The target is a carrier domain-containing protein from Gammaproteobacteria.

Target sequence: MGLDAVEFIISIEKHYSITLPDEDLEGLAVVGNFVVYVANACEMQNGNEIEFEEVYETVKCFLYRDFNIPANEINLKSHFVNDLGMG

Starting nanobody, numbered sequentially along the chain: QVQLVESGGGLAQAGGSLRLSCAASGRTFRIGIMAWFRQPPGKEREFVAAGRWRSGSTYYADSVKGRFTISRDNAKNTVYLQMNSLKPEDTAVYYCAAIARVPPDSREIRLYWGQGTQVTVSS

A model of the two together, with the target as the first chain:
Amino acid sequence: MGLDAVEFIISIEKHYSITLPDEDLEGLAVVGNFVVYVANACEMQNGNEIEFEEVYETVKCFLYRDFNIPANEINLKSHFVNDLGMG
Amino acid sequence: QVQLVESGGGLAQAGGSLRLSCAASGRTFRIGIMAWFRQPPGKEREFVAAGRWRSGSTYYADSVKGRFTISRDNAKNTVYLQMNSLKPEDTAVYYCAAIARVPPDSREIRLYWGQGTQVTVSS
């Protein structure tokens, strides 16, 4: 996972006050997979049941804000590196 | 610590139905979310459906919404995927995934994958 992806993950961790184990992240380079994982971490670590759609919207917002990736280029099948250019 | 076993795959005709099952077993875990993913031929694994274990709330990929239904049986530690109105594009290996606390009283979470079950939809 590249430096952009690490920075993005750190931003998400800070926003939700969660910790995402590095061991699991290798298999979560697709947006939809990541959204589900983050939603679980919010519930299991903090007791916060955040709607999956809300997490997805936050992910899209951070990708635009921090990496200039327009929301219309993002879908649940997008690969952070291969499709969205986060190296 | 957690093993996931998928079943119920096979051959279906377009417009038909299949029901997948995924049983979770092992020691000292507590399921948070169970999910289904699929890997079409020559493509990367993609999200299909997820369900929260406790609340039962669900979320679906747009391509399957209205056709597929995720459900659970807490007593059996089993999640199901009812697949209706099947299309050839649904042909894939379907994987069950669980995100669980291990051990159940900790804040540690882990992602577990099953080995997959083949679904083939012919036109």
């Amino acid at each position: 996972m590249g430096l952009d992806a690490v920075e993005f993950i750190i931003s998400i961790e800070k926003h939700y006050s969660i910790t995402l184990p590095d061991e699991d992240l290798e298999g979560l380079a697709v947006v939809g997979n990541f959204v589900v994982y983050v939603a679980n971490a919010c519930e299991m670590q903090n007791g916060n049941e955040i709607e999956f759609e809300e997490v997805y919207e936050t992910v899209k917002c951070f990708l635009y804000r921090d990496f200039n990736i327009p929301a219309n280029e993002i879908n649940l099948k997008s690969h952070f590196v291969n499709d969205l250019g986060m190296g | 610590q957690v093993q996931l076993v998928e079943s119920g795959g096979g051959l279906a005709q377009a417009g038909g139905s299949l029901r997948l099952s995924c049983a979770a077993s092992g020691r000292t875990f507590r399921i948070g979310i169970m999910a289904w993913f699929r890997q079409p031929p020559g493509k990367e694994r993609e999200f299909v459906a997820a369900g929260r274990w406790r609340s039962g709330s669900t979320y679906y990929a747009d391509s399957v919404k209205g056709r597929f239904t995720i459900s659970r049986d807490n007593a059996k530690n089993t999640v199901y995927l009812q697949m209706n109105s099947l299309k050839p594009e649904d042909t894939a290996v379907y994987y069950c995934a669980a995100i669980a606390r291990v051990p159940p009283d900790s804040r540690e979470i882990r992602l577990y994958w099953g080995q997959g079950t083949q679904v083939t939809v012919s036109s």

All structures and outcomes here are computed predictions that have not been tested experimentally.

## Trial 1: Position 99

Problem: Would one expect mutating the binder's isoleucine 99 to phenylalanine to weaken binding relative to the working design, initially the starting nanobody?

Solution: Yes, much weaker binding is expected. Ile99, in the CDR3 loop, rests against the target's Tyr37 and Asn40. The variant cannot be placed reliably on the target, perhaps because a rigid ring is too bulky here. The mutation is dropped.

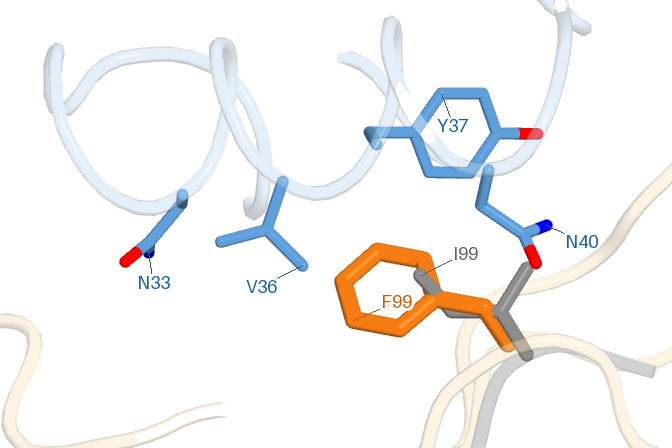
Isoleucine 99 to phenylalanine, with the old side chain gray, the new one orange and target residues, including Tyr37 and Asn40, blue. Each close-up shows one of several predicted models, with close polar atoms joined by dashes; the text follows the consensus of the predictions, so the two can differ.

## Trial 2: Position 111

Problem: Would leucine 111 to tyrosine strengthen the binder's predicted grip?

Solution: No, the modelled grip weakens greatly. Leu111 in CDR3 lies against the target's Asp24 and hydrogen-bonds to it through its own backbone. No dependable complex emerges with tyrosine, whose ring may crowd that backbone away.

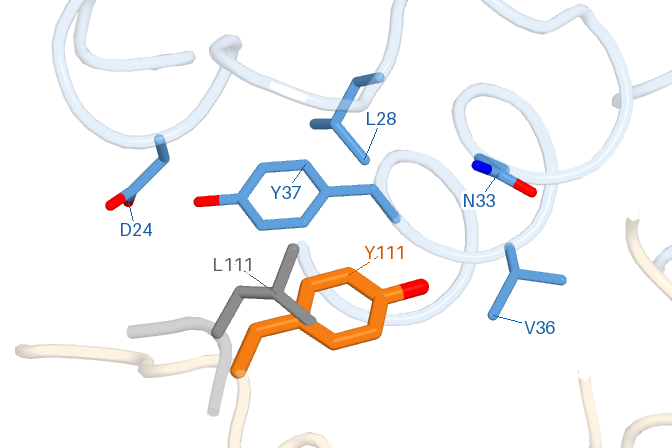
Leucine 111 to tyrosine near the target's Asp24, Leu28 and Tyr37.

## Trial 3: Positions 33 and 111

Problem: If built, would a binder with isoleucine 33 to arginine and leucine 111 to valine beat the working design?

Solution: Probably not; it is predicted to fall far short. Ile33 in CDR1 touches the target's Val36, Asn40 and Phe52, a largely greasy patch that may reject a long, charged side chain. But valine also shortens the residue facing target Asp24, and the variant's placement is too uncertain to blame either.

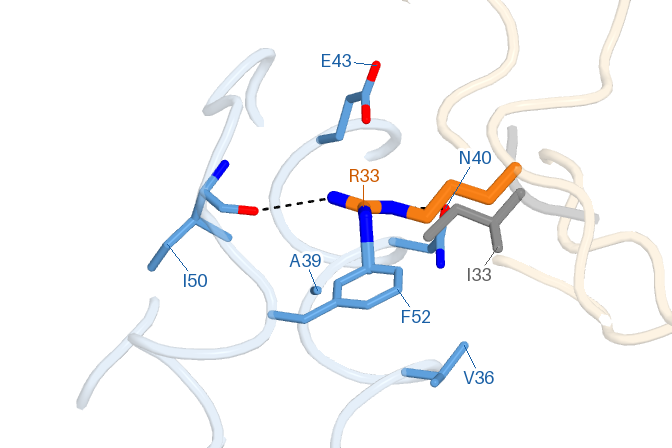
Isoleucine 33 to arginine among the target's Val36, Asn40 and Phe52.

## Trial 4: Position 33

Problem: What is the predicted binding consequence of isoleucine 33 to alanine?

Solution: Enhanced binding is predicted. Ala33 still touches the target's Asn40 but gives up the backbone hydrogen bond to it and the contacts with Val36 and Phe52. Meanwhile, binder Arg52 gains a hydrogen bond to the backbone of target Ala39, and binder Ile99 reaches target Met44. Removing bulk may let these neighbours settle closer. Ala33 joins the working design.

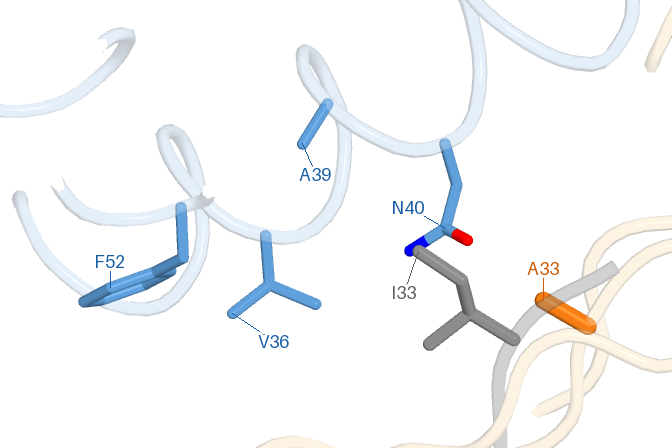
Isoleucine 33 to alanine beside the target's Val36, Ala39, Asn40 and Phe52.

## Trial 5: Position 109

Problem: A basic question: what does isoleucine 109 to threonine do to predicted affinity?

Solution: It reduces it sharply. Ile109 in CDR3 nestles among the target's Tyr37, Ala41, Met44 and Gln45. Threonine hydrogen-bonds to Tyr37 and still touches Met44, but loses Ala41 and Gln45. The polar bonds apparently cannot replace the hydrophobic packing.

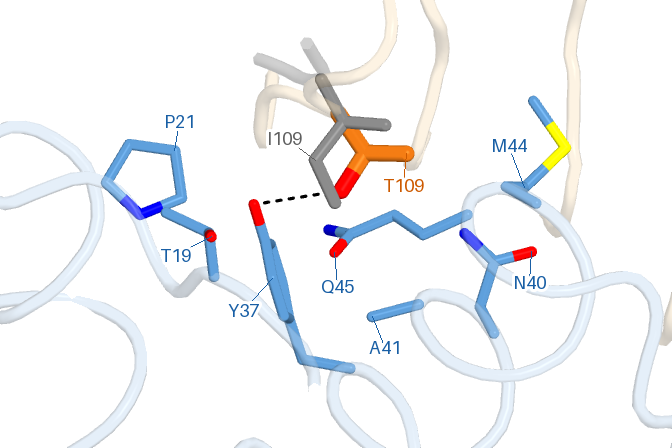
Isoleucine 109 to threonine near the target's Tyr37, Ala41, Met44 and Gln45.

## Trial 6: Position 52

Problem: Would one anticipate poorer binding from arginine 52 to tryptophan?

Solution: Yes, far poorer binding is anticipated. Arg52 in CDR2 forms a salt bridge with the target's Glu49 and hydrogen-bonds to the backbone of its Ala39 and Ile50. Tryptophan has no charge and only one side-chain hydrogen-bond donor, which may be why no convincing complex forms.

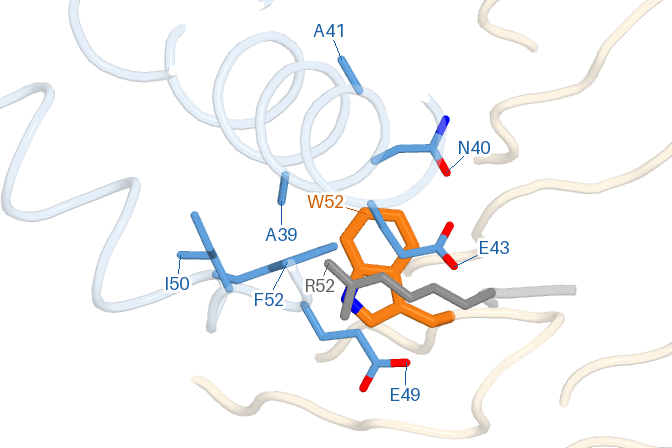
Arginine 52 to tryptophan near the target's Ala39, Glu49 and Ile50.

## Trial 7: Position 101

Problem: Would arginine 101 to threonine tighten the modelled hold on the target?

Solution: No, the predicted hold is much looser. Arg101 in CDR3 leans on the target's Met44 and hydrogen-bonds to its backbone. Threonine keeps the contact but seems too short to make the bond, and binder Ile99 also loses touch with Met44.

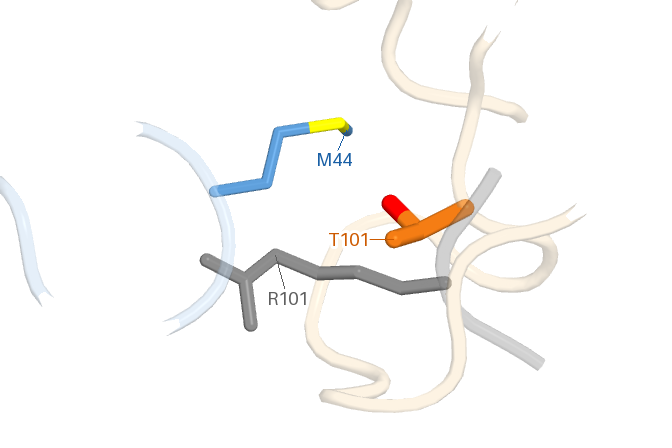
Arginine 101 to threonine beside the target's Met44.

## Trial 8: Position 55

Problem: Would a serine 55 to arginine variant, if made, outdo the working design?

Solution: Probably not; its predicted binding is far weaker. Ser55 in CDR2 only grazes the target's Glu49, whereas arginine forms a salt bridge with it. However, binder Arg52 loses its own bridge to Glu49, and binder Ser57 its hydrogen bond. The newcomer seems to displace better-placed partners.

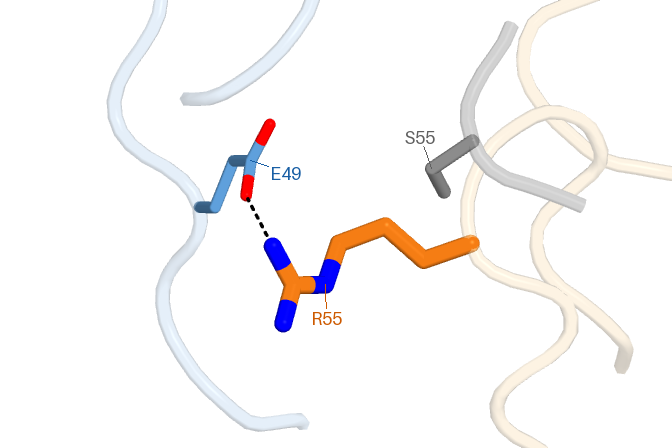
Serine 55 to arginine beside the target's Glu49.

## Trial 9: Positions 109 and 111

Problem: How would one summarise the effect of isoleucine 109 to arginine with leucine 111 to isoleucine?

Solution: Greatly reduced binding is predicted. The complex is too uncertain to read. Arginine may bury a charge beside the target's Ala41 and Met44, while isoleucine's branching may disturb leucine's fit against target Asp24, Leu28 and Tyr37. Either could be responsible.

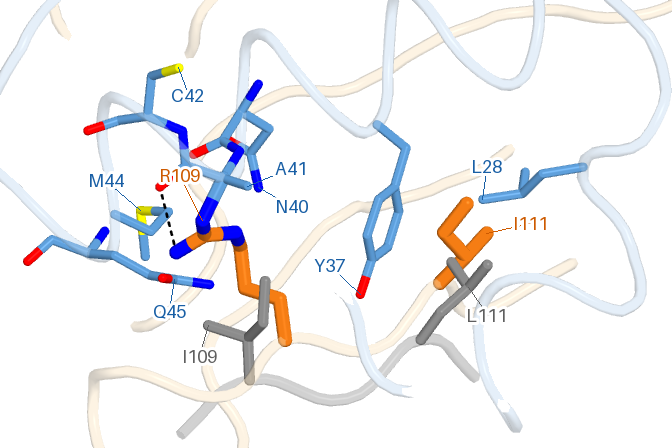
Isoleucine 109 to arginine and leucine 111 to isoleucine near the target's Leu28, Tyr37, Ala41 and Met44.

## Trial 10: Positions 99 and 107

Problem: What happens to computed affinity with isoleucine 99 to threonine and arginine 107 to serine?

Solution: Computed affinity drops steeply. Arg107 in CDR3 hydrogen-bonds to the target's Asn46 and the backbone of its Ser17 and Gln45, a network serine is unlikely to span. Threonine also offers less hydrophobic surface to target Tyr37 and Met44. No trustworthy arrangement is found, and the two effects cannot be separated.

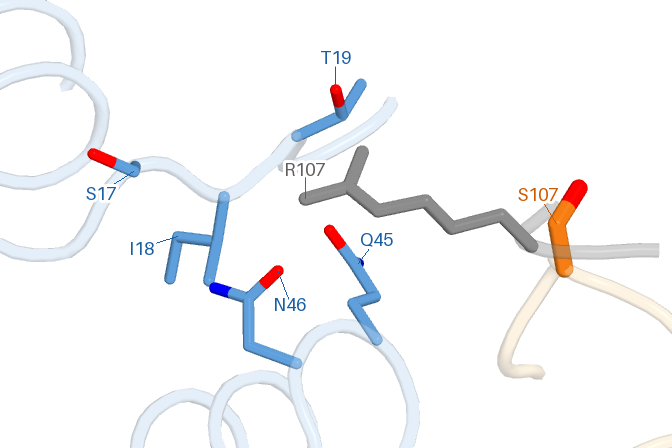
Arginine 107 to serine near the target's Ser17, Gln45 and Asn46.

## Trial 11: Position 99

Problem: Would one expect isoleucine 99 to leucine to bind less well than the working design?

Solution: No, one would expect better binding. Leu99 touches the same target residues, Tyr37, Asn40 and Met44, while binder Ile109 trades target Tyr37 for Pro21. These contacts do not clearly explain the gain, though leucine's branching may fit better while avoiding phenylalanine's bulk. Leu99 is carried forward with Ala33.

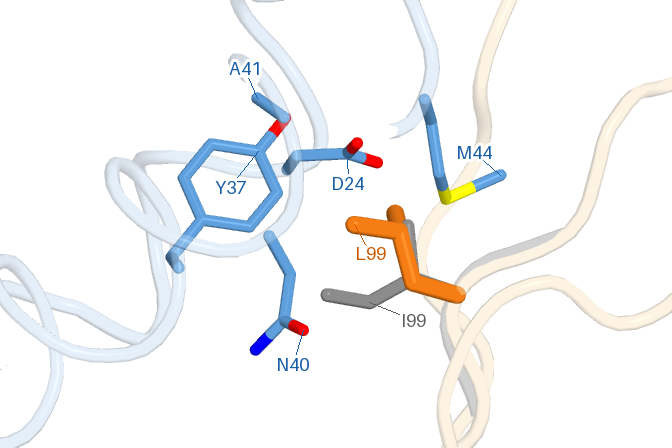
Isoleucine 99 to leucine against the target's Tyr37, Asn40 and Met44.

## Trial 12: Position 29

Problem: Would phenylalanine 29 to aspartate firm up the predicted grip?

Solution: No, predicted binding stays roughly where it was. Neither side chain at this CDR1 position makes lasting contact with the target, which plausibly explains the tolerance despite some shifted contacts elsewhere. The working design keeps Phe29.

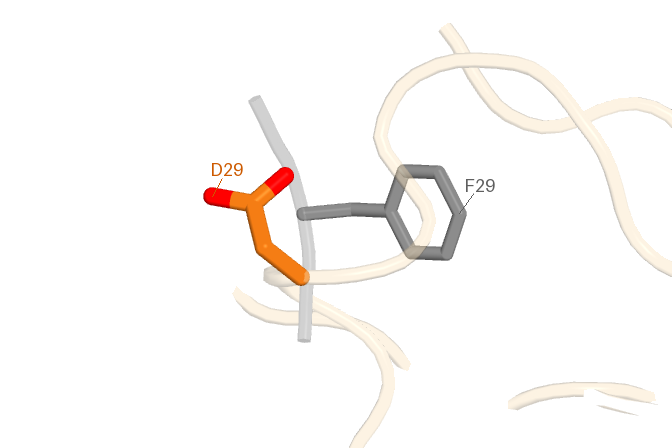
Phenylalanine 29 to aspartate, with the old binder laid onto the new pose and no target residue close enough to draw.

## Trial 13: Position 57

Problem: Assuming it were built, would a serine 57 to glutamate variant bind better than the working design?

Solution: Probably not; it is predicted to trail badly. Ser57 in CDR2 hydrogen-bonds to the target's Glu49, with target Glu51 and Glu53 nearby. The variant finds no reliable seat, probably because these acids repel another negative charge.

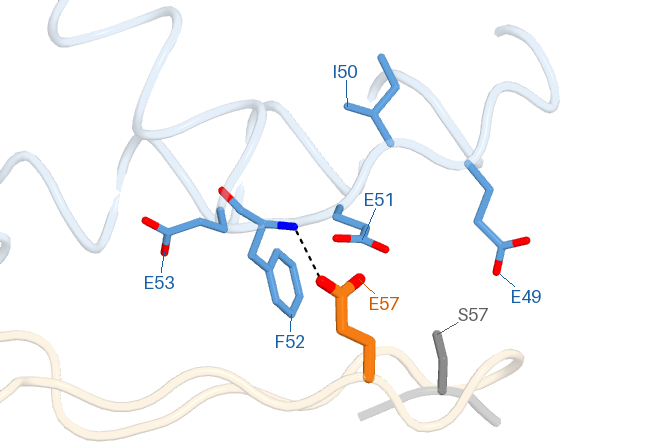
Serine 57 to glutamate near the target's Glu49, Glu51 and Glu53.

## Trial 14: Positions 59 and 109

Problem: In brief, what follows from tyrosine 59 to arginine with isoleucine 109 to threonine?

Solution: Much weaker binding is predicted. The variant's position on the target is unresolved. It sacrifices the CDR2 ring that rests on target Phe52, and the isoleucine against target Pro21, Ala41, Met44 and Gln45. Thr109 alone was already costly in trial 5, so Arg59's share is unknown.

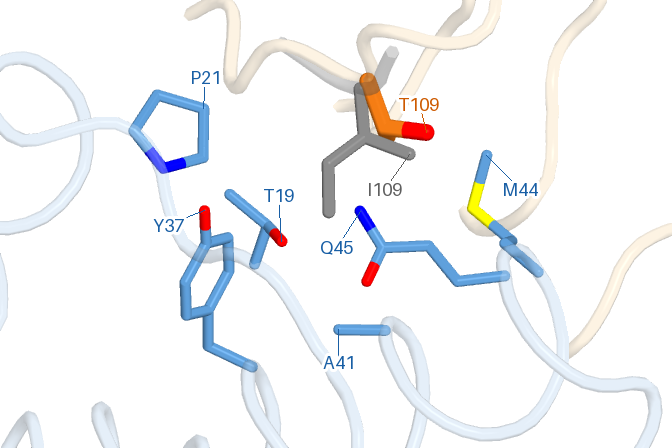
Isoleucine 109 to threonine, with the variant laid onto the earlier design's pose near the target's Pro21, Ala41 and Met44.

## Trial 15: Positions 52 and 107

Problem: Put simply, what do arginine 52 to phenylalanine and arginine 107 to glycine do to predicted affinity?

Solution: They lower it severely. Neither replacement can reproduce the side-chain bonds that Arg52 makes around the target's Glu49, or Arg107 around its Gln45 and Asn46. No credible complex results, and either loss might be enough.

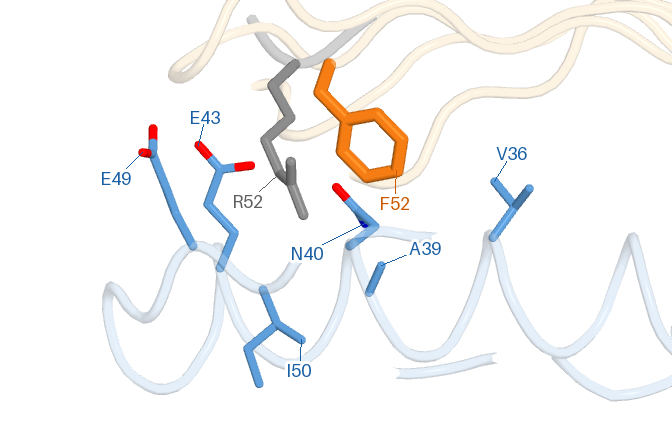
Arginine 52 to phenylalanine near the target's Ala39, Glu49 and Ile50.

## Trial 16: Position 59

Problem: Should one anticipate weaker binding from tyrosine 59 to phenylalanine?

Solution: Yes, much weaker binding is anticipated. Phenylalanine actually extends its contacts beyond the target's Phe52 to Val35, Glu53, Tyr56 and Leu76. Yet binder Ser57 loses its hydrogen bond to target Glu49, and binder Arg45 its backbone bond to target Asn33. Without the hydroxyl, the ring may pull the binder out of alignment, though the contacts leave this uncertain.

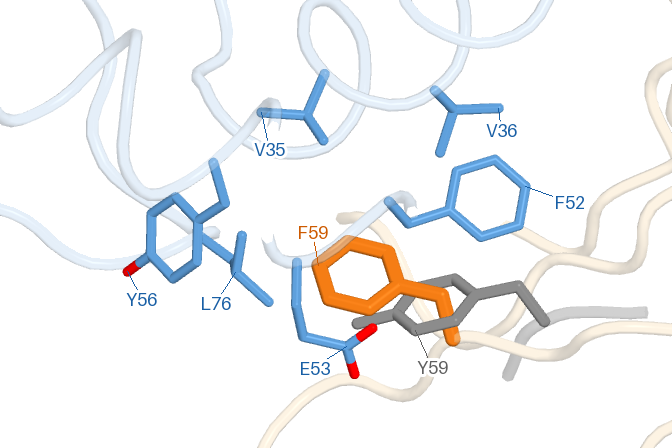
Tyrosine 59 to phenylalanine among the target's Val35, Phe52, Glu53, Tyr56 and Leu76.

## Trial 17: Positions 50 and 111

Problem: Would alanine 50 to valine with leucine 111 to glutamine strengthen the modelled grip?

Solution: Yes, predicted binding strengthens. Ala50 in CDR2 merely brushes the target's Val36, while valine presses against both Val36 and Phe52, perhaps filling spare hydrophobic space. Gln111 keeps the backbone bond to target Asp24 and the contact with Tyr37, but no longer packs against Asp24 or Leu28. Neither mutation can be credited alone, and both enter the working design.

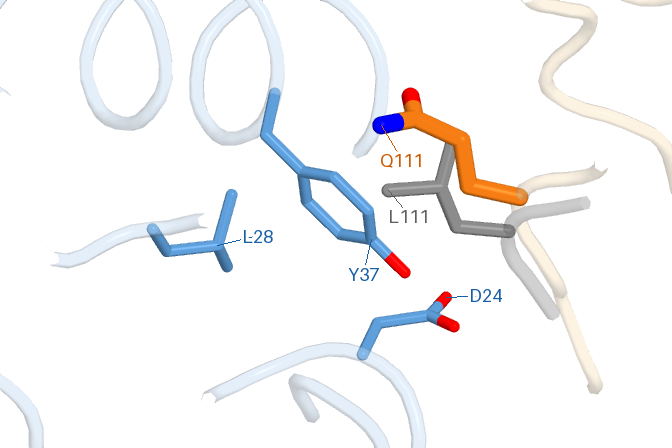
Leucine 111 to glutamine near the target's Asp24, Leu28 and Tyr37.

## Trial 18: Positions 50 and 55

Problem: If made, would a binder with valine 50 to isoleucine and serine 55 to histidine beat the working design?

Solution: Probably not; it is predicted to fall well behind. Isoleucine may overfill the space by the target's Val36 and Phe52, and histidine may upset the hydrogen bond Ser55 now makes to target Glu49. Without a dependable structure, the cause stays open. Both mutations are dropped.

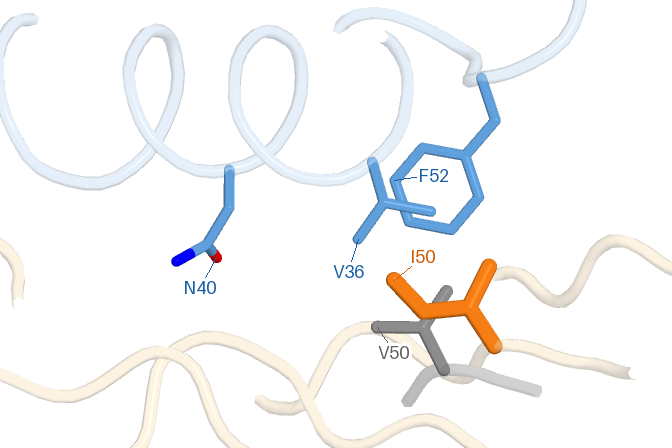
Valine 50 to isoleucine near the target's Val36, Asn40 and Phe52.

## What the target wants

The best design comes from trial 17 and carries Ala33, Val50, Leu99 and Gln111. It is predicted to bind far better than the starting nanobody, with a confidently modelled interface.

Final sequence: QVQLVESGGGLAQAGGSLRLSCAASGRTFRIGAMAWFRQPPGKEREFVAVGRWRSGSTYYADSVKGRFTISRDNAKNTVYLQMNSLKPEDTAVYYCAALARVPPDSREIRQYWGQGTQVTVSS

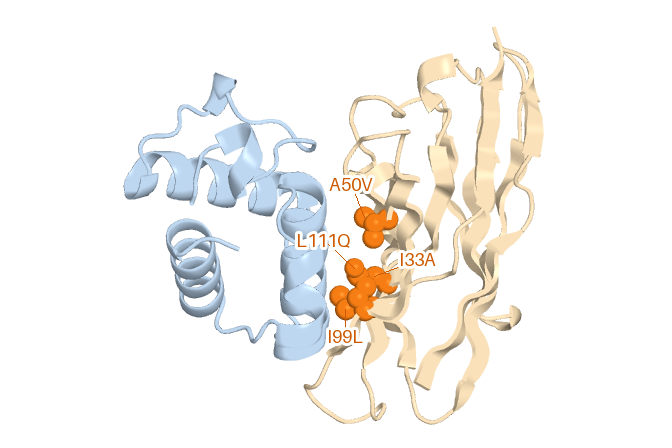
The final complex, with the target pale blue, the binder pale orange and side chains that differ from the start as orange spheres.

The predictions favor closely fitted aliphatic side chains along the target helix running from Val36 to Met44. In the binder, that means leucine at 99, isoleucine at 109 and a small alanine at 33. Valine at 50 and glutamine at 111, whose backbone bonds to target Asp24, are supported only as a pair.

Around this core, they favor keeping the binder's polar anchors. Arg52, Ser55 and Ser57 converge on target Glu49, Arg101 bonds to the backbone of target Met44, and Arg107 engages target Ser17, Gln45 and Asn46. Binder Tyr59 covers target Phe52 and hydrogen-bonds to Glu53.

In the binder, the predictions argue against aromatic rings at 52, 99 or 111, threonine at 101 or 109, an acid at 57, a competing arginine at 55, and removing the hydroxyl from Tyr59. An added contact appears to be worth little here if it displaces those already in place.